# Fitting a helical minibinder to ribonuclease 3

The site on bacterial ribonuclease 3 poses a problem of mixed chemistry. Greasy side chains lie among acids, bases and exposed backbone, so a binder must cover nonpolar surface while giving partners to the polar groups it buries. Every structure and binding verdict here comes from computation, not experiment.

Target sequence: MINFPVWVIGLNSIMNSNQIEQIESILGHTFKDKALIKIALTHRSAKGENNERLEFLGDGILNFIVAELLYVRFQQLSEGDLSRLRSQLVKESTLCDIAKNLTIGDFLLLGEGELKSAGWRRPSILADSLEAIIAAIYLDDGIGKVKSFIERRFNEHIITIDPNKIHKDDKSLLQEFLQGKKIAIPEYTVIEIEGEPHAQVFEVKCRIPKLNIEKIGKGPSRKIAEQNAANLALIYLGKISGS

Starting binder: SMTPREQRRARLLEILNYLTNKYFAIRPQLRIAEESDDPDAPERIEELEAELIATYRQIEAVKALLAQ

Modelled complex:
């Protein structure tokens, strides 16, 4: 007599204990409620309970935990910079990369139409499933377990963040805005360098002659001072809000 | 002892388990082929995709028989 788990038959899910044990090993979490991981891996194209509500919850948990990690790690960054970093860490492409590293696509439960269109490759489906898994771990074993999971899986992305590179986006945004208006890109000139050789403060002027705009940014390097000058120009132009 | 109906159900469940394991064994083979630089990979992907769809349909047929 062969005994099958009840969930194989009654929920339109085809996952058996073999697949559940494999994904549990990959995630580093053994579910007390096996239904949670089955639901988290079930796309809405499949019949039965699907992962949409878990994805909704997982999005909230992920944003909270990533915000906390950034807040603790980058105590010198503004709210605007922290918000931009969080958005980068939780965006679809990041989640898709992590889902691919976990081989989540191998375990997705899809309806026939999605199978024919290779739905297991689709970034949105992979990203949504990762958020649903986050929620499933939370519901199964609480905030501490899901925080540890997120820390492990996002660690590589967090530790490679260079705070000095955050301000490059402001120069790029300003350049894009001016080019869209057919205005020459800004001129950046160092106007002053103060302090001791190992603790210098740079002053950089961002000049946009056609708009009669001049903004002065300060920072510990020329690059940072330029970004801060561009930031002030963007605030003046009403393209971003001030901190 | 089992009734004839219970014997048929047990056999269908055994077939379902076999097909399920086959279905999920195809998925990592597809991933590996998709990541490969092998010039035969596109042909292998096409074969695996056809086998995946066929296995899925067999699973659905067995589930329909179990629902009777």
């Amino acid at each position: 007599m062969i005994n099958f788990p009840v969930w194989v038959i009654g929920l339109n899910s085809i996952m058996n204990s073999n697949q559940i044990e494999q994904i549990e090993s990959i995630l580093g979490h053994t579910f007390k409620d096996k239904a949670l991981i089955k639901i988290a891996l079930t796309h809405r194209s499949a019949k039965g309970e699907n992962n949409e509500r878990l994805e909704f919850l997982g999005d909230g948990i992920l944003n909270f935990i990533v915000a906390e990690l950034l807040y603790v790690r980058f105590q010198q960054l503004s709210e605007g910079d922290l918000s931009r970093l969080r958005s980068q860490l939780v965006k679809e492409s990041t989640l898709c990369d992590i889902a691919k590293n976990l081989t989540i696509g191998d375990f997705l439960l899809l309806g026939e139409g999605e199978l024919k269109s290779a739905g297991w490759r689709r970034p949105s489906i992979l990203a949504d499933s990762l958020e649903a898994i986050i929620a499933a771990i939370y519901l199964d074993d609480g905030i501490g377990k899901v925080k540890s999971f997120i820390e492990r899986r996002f660690n590589e992305h967090i530790i490679t963040i260079d705070p000095n590179k955050i301000h490059k986006d402001d120069k790029s945004l300003l350049q894009e805005f001016l080019q869209g208006k057919k205005i020459a890109i800004p001129e950046y000139t160092v106007i002053e360098i103060e302090g001791e050789p190992h603790a210098q403060v740079f002053e950089v002027k961002c000049r946009i002659p056609k708009l009669n705009i001049e903004k002065i940014g300060k920072g510990p390097s020329r690059k940072i001072a330029e970004q801060n000058a561009a930031n002030l120009a963007l605030i003046y132009l009403g393209k971003i809000s001030g901190s | 002892s089992m009734t004839p109906r219970e014997q048929r159900r047990a056999r269908l469940l055994e077939i379902l388990n076999y097909l399920t394991n086959k279905y999920f064994a195809i998925r990592p083979q597809l991933r590996i082929a998709e990541e490969s630089d092998d010039p035969d990979a596109p042909e292998r992907i096409e074969e695996l995709e056809a086998e995946l769809i066929a296995t899925y349909r067999q699973i659905e047929a067995v589930k329909a028989l179990l629902a009777q």

The binder has 68 residues and meets the target with two helices. Each round mutates the baseline, the best binder so far, and is judged against it.

## Round 1: L16H and L52A

Binder L16, in helix 1, has no steady target contact, while L52, in helix 2, rests against target W120. Would L16H with L52A be a step backward?

Result: Yes, predicted binding worsens greatly. H16 finds no partner, A52 touches target L115 instead, and the binder shifts. Shrinking the leucine may loosen the fit, but neither mutation is tested alone.

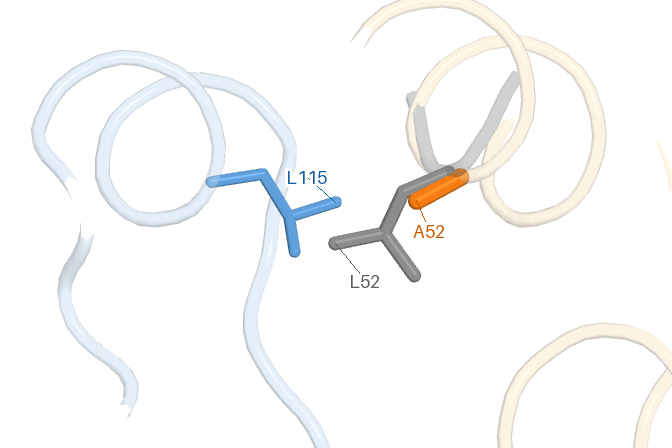
L52A beside target L115, with the old binder laid onto the new pose; old side chains are gray, new ones orange and target residues blue. Here and below, any dashes link polar atoms that lie close in one sampled model; a bond that most other predictions lack is treated as absent in the text.

## Round 2: R31N

Binder R31, in helix 1, lies against target T103 and D106 and forms a salt bridge with the latter. Does R31N compromise binding?

Result: Yes, modelled binding is compromised. N31 hydrogen-bonds to D106, but the packing and salt bridge disappear. A short, neutral amide seems a poor substitute for arginine's reach and charge.

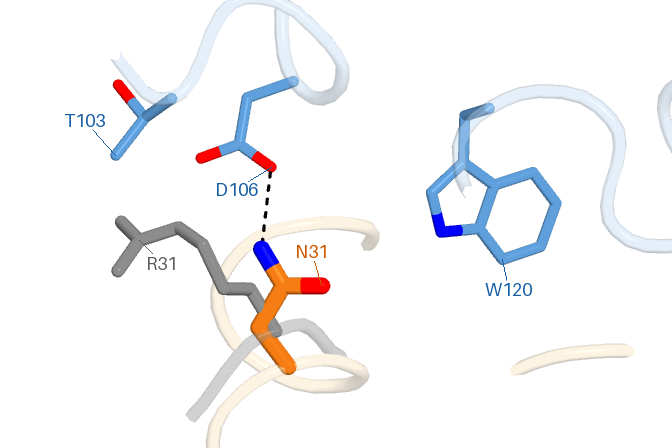
R31N with target T103, D106 and W120.

## Round 3: R31E

The baseline retains R31 and its salt bridge to target D106. Is the effect of R31E on affinity positive, negative or null?

Result: Strongly negative in the prediction, which yields no reliable bound structure. Glutamate would put one acid beside another, probably turning attraction into repulsion.

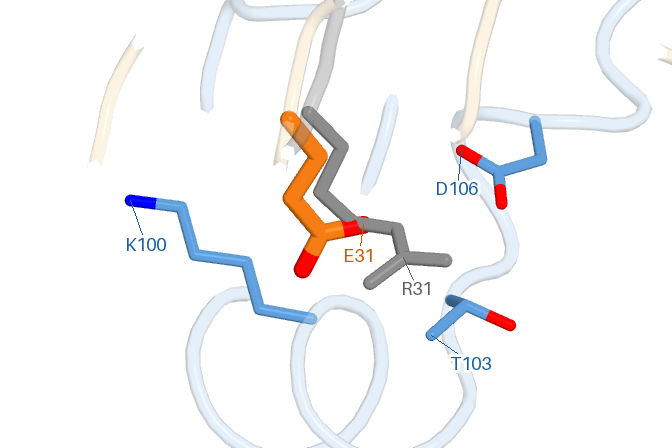
R31E laid onto the earlier pose, near target K100, T103 and D106.

## Round 4: N17H and R27E

In helix 1, binder N17 hydrogen-bonds to target N16. Binder R27 bonds to the backbone of target G105 and L108 and leans on D106. Is the N17H, R27E variant worth pursuing?

Result: No, it is predicted to bind far worse and cannot be placed with confidence. Glutamate cannot donate hydrogen bonds to backbone carbonyls and may repel D106, although N17H could also contribute.

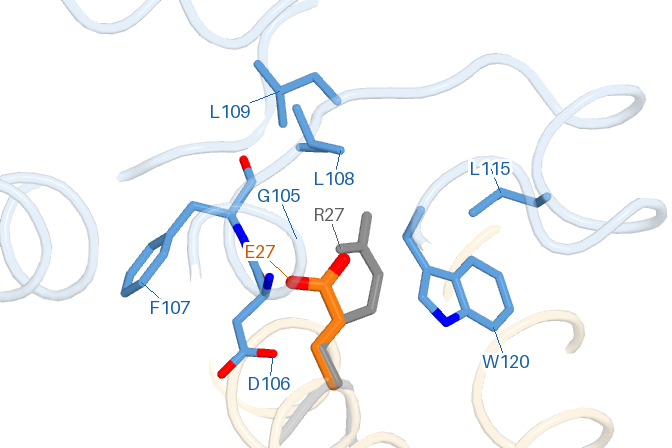
R27E laid onto the earlier pose, near target G105, D106, L108 and W120.

## Round 5: E34D and K63P

Binder E34, in helix 1, touches target R121 and forms a salt bridge with it. Binder K63, late in helix 2, hydrogen-bonds to the backbone of target N12. Is binding gained or reduced with E34D and K63P?

Result: Neither; computed binding is about the same, and the baseline stands. The pose shifts and P63 makes no lasting contact, but D34 keeps both interactions with R121. The lysine's bond appears dispensable here.

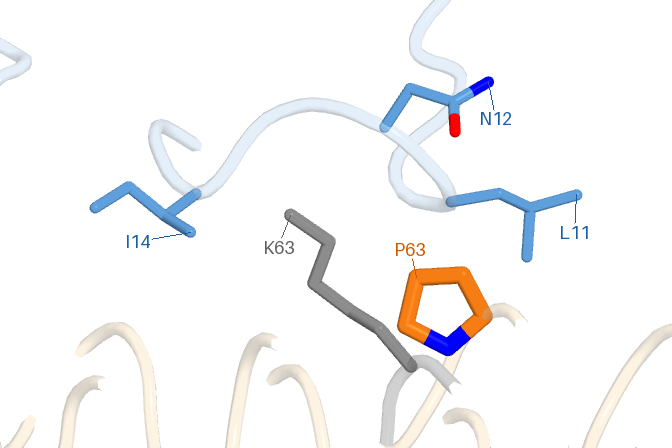
K63P near target L11, N12 and I14.

## Round 6: F24K and R27D

Binder F24, in helix 1, nestles among target I14, M15, Q19, F107 and L109, while R27 holds the backbone of target G105 and L108. Is binding diminished with F24K and R27D?

Result: Yes, predicted binding is greatly diminished, and no trustworthy pose emerges. Lysine would bring charge into a mostly greasy pocket, and aspartate would crowd target D106 with like charge. Either could be responsible.

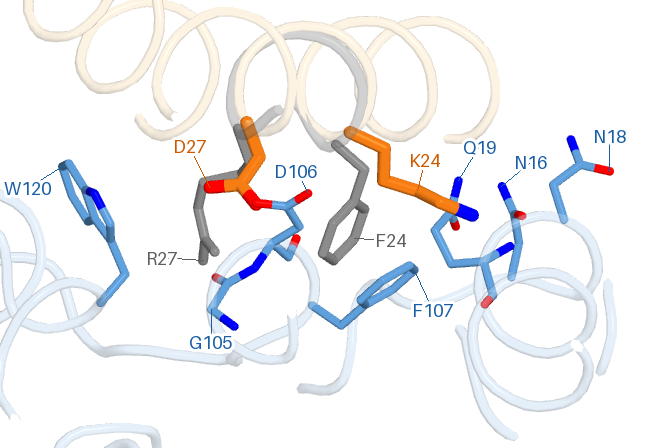
F24K and R27D laid onto the earlier pose, near target Q19, D106, F107 and W120.

## Round 7: E49M

Binder E49, in helix 2, has no regular partner on the target. Would E49M be a step backward?

Result: No, it is a predicted step forward and becomes the baseline. M49 settles against target W120. Its flexible, nonpolar side chain probably covers the indole ring better than a water-loving carboxylate can.

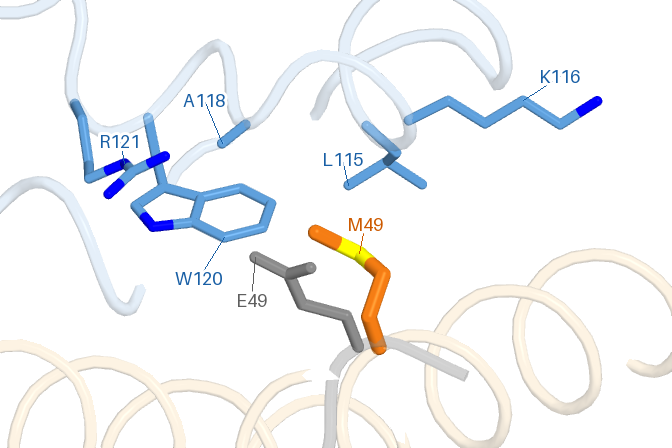
E49M with target L115, K116, A118, W120 and R121.

## Round 8: L52E and K63S

Binder L52 touches target W120. In this baseline, binder K63 lies against target L11 and hydrogen-bonds to its backbone. Do L52E and K63S compromise binding?

Result: Yes, the modelled affinity falls. E52 meets target L115 instead and S63 loses contact, although binder E60 gains a salt bridge to target K47. Round 5 tolerates losing K63, so suspicion falls on an acid in nonpolar surroundings, without proof.

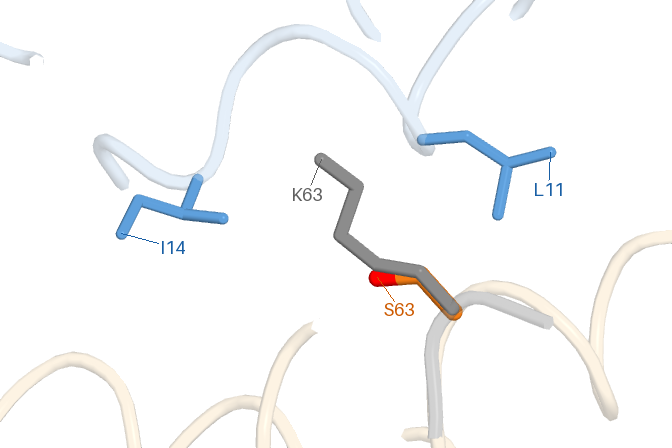
K63S near target L11 and I14.

## Round 9: E34D

Binder E34 still packs against target R121 and pairs with its charge. Is the effect of E34D alone positive, negative or null?

Result: Essentially null in the prediction, so E34 stays. D34 preserves both interactions, suggesting that either acid can reach the arginine. Binder L52 slips off target W120 at no evident cost.

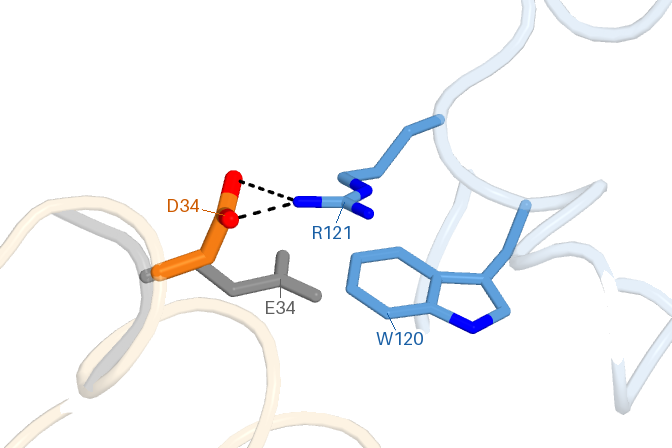
E34D with target W120 and R121.

## Round 10: Q7A

Binder Q7, early in helix 1, makes no persistent target contact. Is the Q7A variant worth pursuing?

Result: Not for binding, which is computed to be about unchanged, so Q7 stays. A7 also touches nothing on the target, as suits a position away from the interface.

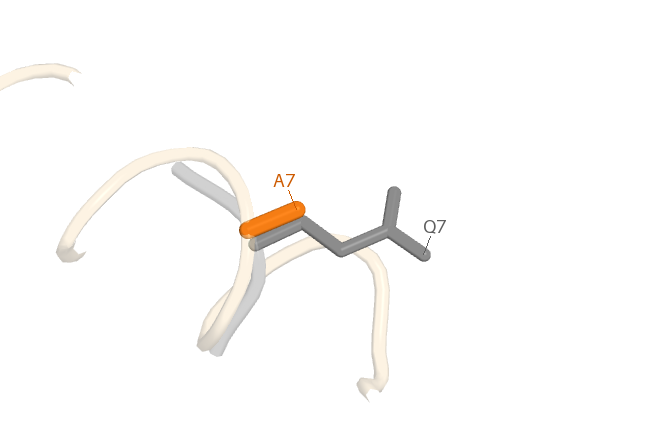
Q7A, with no target residue close enough to draw.

## Round 11: R9S and R31N

Binder R9, in helix 1, has no steady target partner, whereas R31 contacts target T103 and forms its salt bridge with D106. Is binding gained or reduced with R9S and R31N?

Result: Reduced, by prediction. S9 remains unengaged, and N31 hydrogen-bonds to target D106 and W120. Given round 2, the likely explanation is that these neutral bonds do not replace the arginine's interactions.

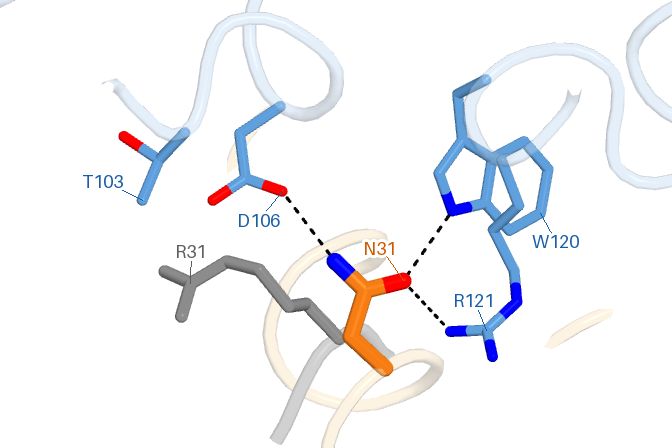
R31N with target T103, D106, W120 and R121.

## Round 12: T20A and Y23F

In helix 1, binder T20 touches target I14 and hydrogen-bonds to its backbone, while Y23 lies against target I14 and L115. Is binding diminished with T20A and Y23F?

Result: No, predicted binding is enhanced, and both mutations join the baseline. A20 still touches I14 without the hydrogen bond, and F23 keeps only L115. Binder R27 gains a bond to target D106's backbone, while binder R31 and E34 lose some packing. Removing hydroxyls may make this greasy patch easier to bury, but neither mutation earns separate credit.

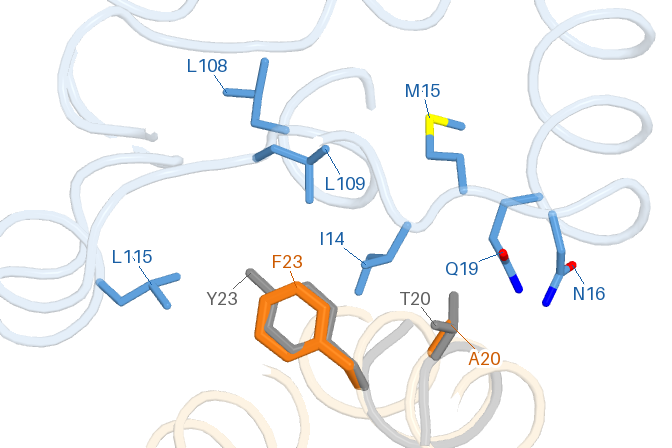
T20A and Y23F with target I14, M15, L109 and L115.

## Round 13: R31Q and I59Y

Binder R31 forms a salt bridge with target D106, and I59, in helix 2, rests on target I14. Would R31Q with I59Y be a step backward?

Result: Yes, a large one in the model. The binder shifts, with Q31 against target R121 and Y59 against target F4. Losing the charge fits the earlier results at position 31, though tyrosine's bulk may also disturb the fit.

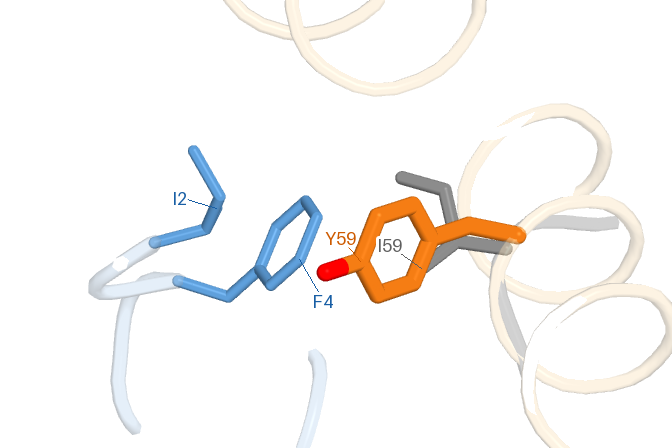
I59Y near target I2 and F4, with the old binder laid onto the new pose.

## Round 14: F24Y and P28S

Binder F24 occupies the pocket of target I14, M15, Q19, F107 and L109, and P28, one turn along, presses on target D106. Do F24Y and P28S compromise binding?

Result: Yes, binding is expected to weaken. Y24 loses L109, S28 only grazes D106, and binder R27 loses its bond to that residue's backbone. The added hydroxyl may suit the pocket poorly, or the proline's packing may be missed.

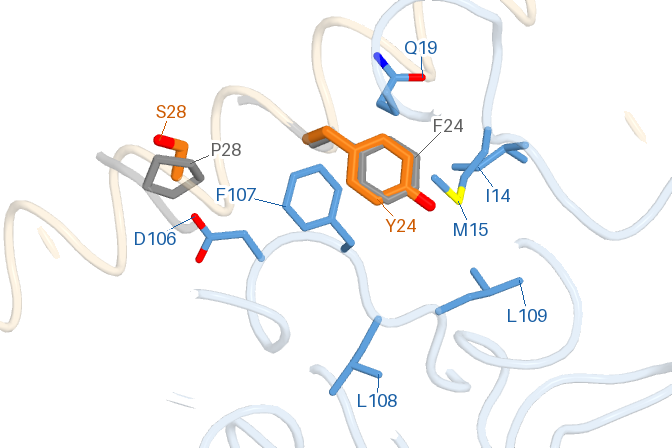
F24Y and P28S with target I14, M15, D106, F107 and L109.

## Round 15: R27G

Binder R27 hydrogen-bonds to the backbone of target G105, D106 and L108 and packs against D106 and W120. Is the effect of R27G positive, negative or null?

Result: Strongly negative, as computed. G27 scarcely reaches D106, and new packing elsewhere does not compensate. With no acid introduced, the loss suggests that arginine itself matters, although glycine may also loosen the helix.

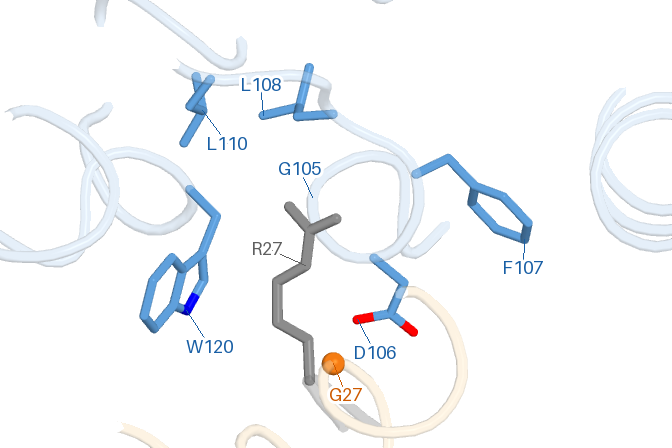
R27G with target G105, D106, L108 and W120.

## Round 16: L30I and I53M

Binder L30, in helix 1, touches target W120, and I53, in helix 2, lies against target L115 and K116. Is the L30I, I53M variant worth pursuing?

Result: Not for binding; the predicted affinity hardly moves, and the baseline stands. I30 keeps W120, while M53 keeps both partners and adds target E112, against which binder R57 stops packing. These similar nonpolar side chains appear to do much the same job.

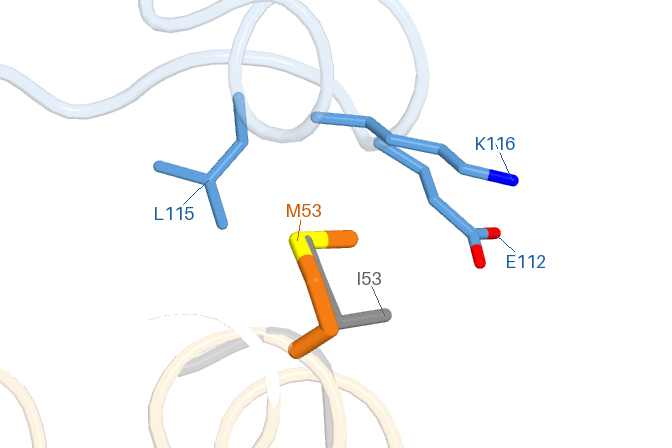
I53M with target E112, L115 and K116.

## The best design

The round 12 design, carrying T20A, Y23F and E49M, is the best overall. It is predicted to bind better than the starting binder, through a confidently modelled interface.

Final binder: SMTPREQRRARLLEILNYLANKFFAIRPQLRIAEESDDPDAPERIEELMAELIATYRQIEAVKALLAQ

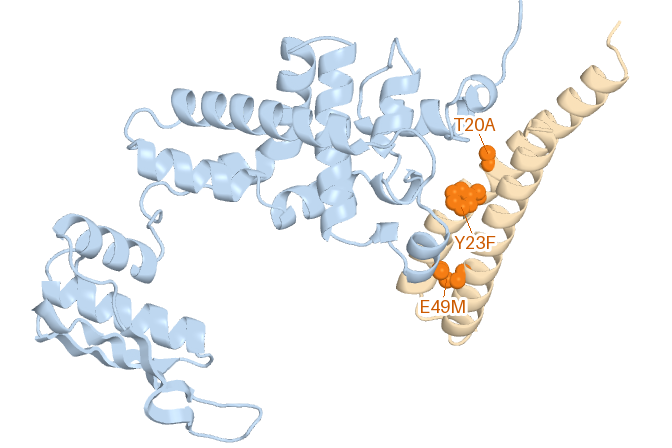
The final complex, with the target pale blue, the binder pale orange and side chains that differ from the start as orange spheres.

## What this target wants

The predictions favor arginine at binder positions 27 and 31, the first bonding to target backbone around G105 to L108 and the second pairing with D106. Either acid serves at binder position 34, opposite target R121.

They also favor nonpolar cover: binder M49 on target W120, alongside L30 and L52, and the combination of binder A20 and F23 against target I14 and L115. Binder F24 fills the neighboring pocket, though its importance is inferred only from paired mutations. Binder N21, Y56 and R57 add contacts but go untested, while positions 7 and 63 seem tolerant.

The models argue against replacing either key arginine, and particularly against an acid near target D106. Less certainly, they disfavor polar groups at binder position 24, a small or charged side chain at 52, and a bulky ring at 59.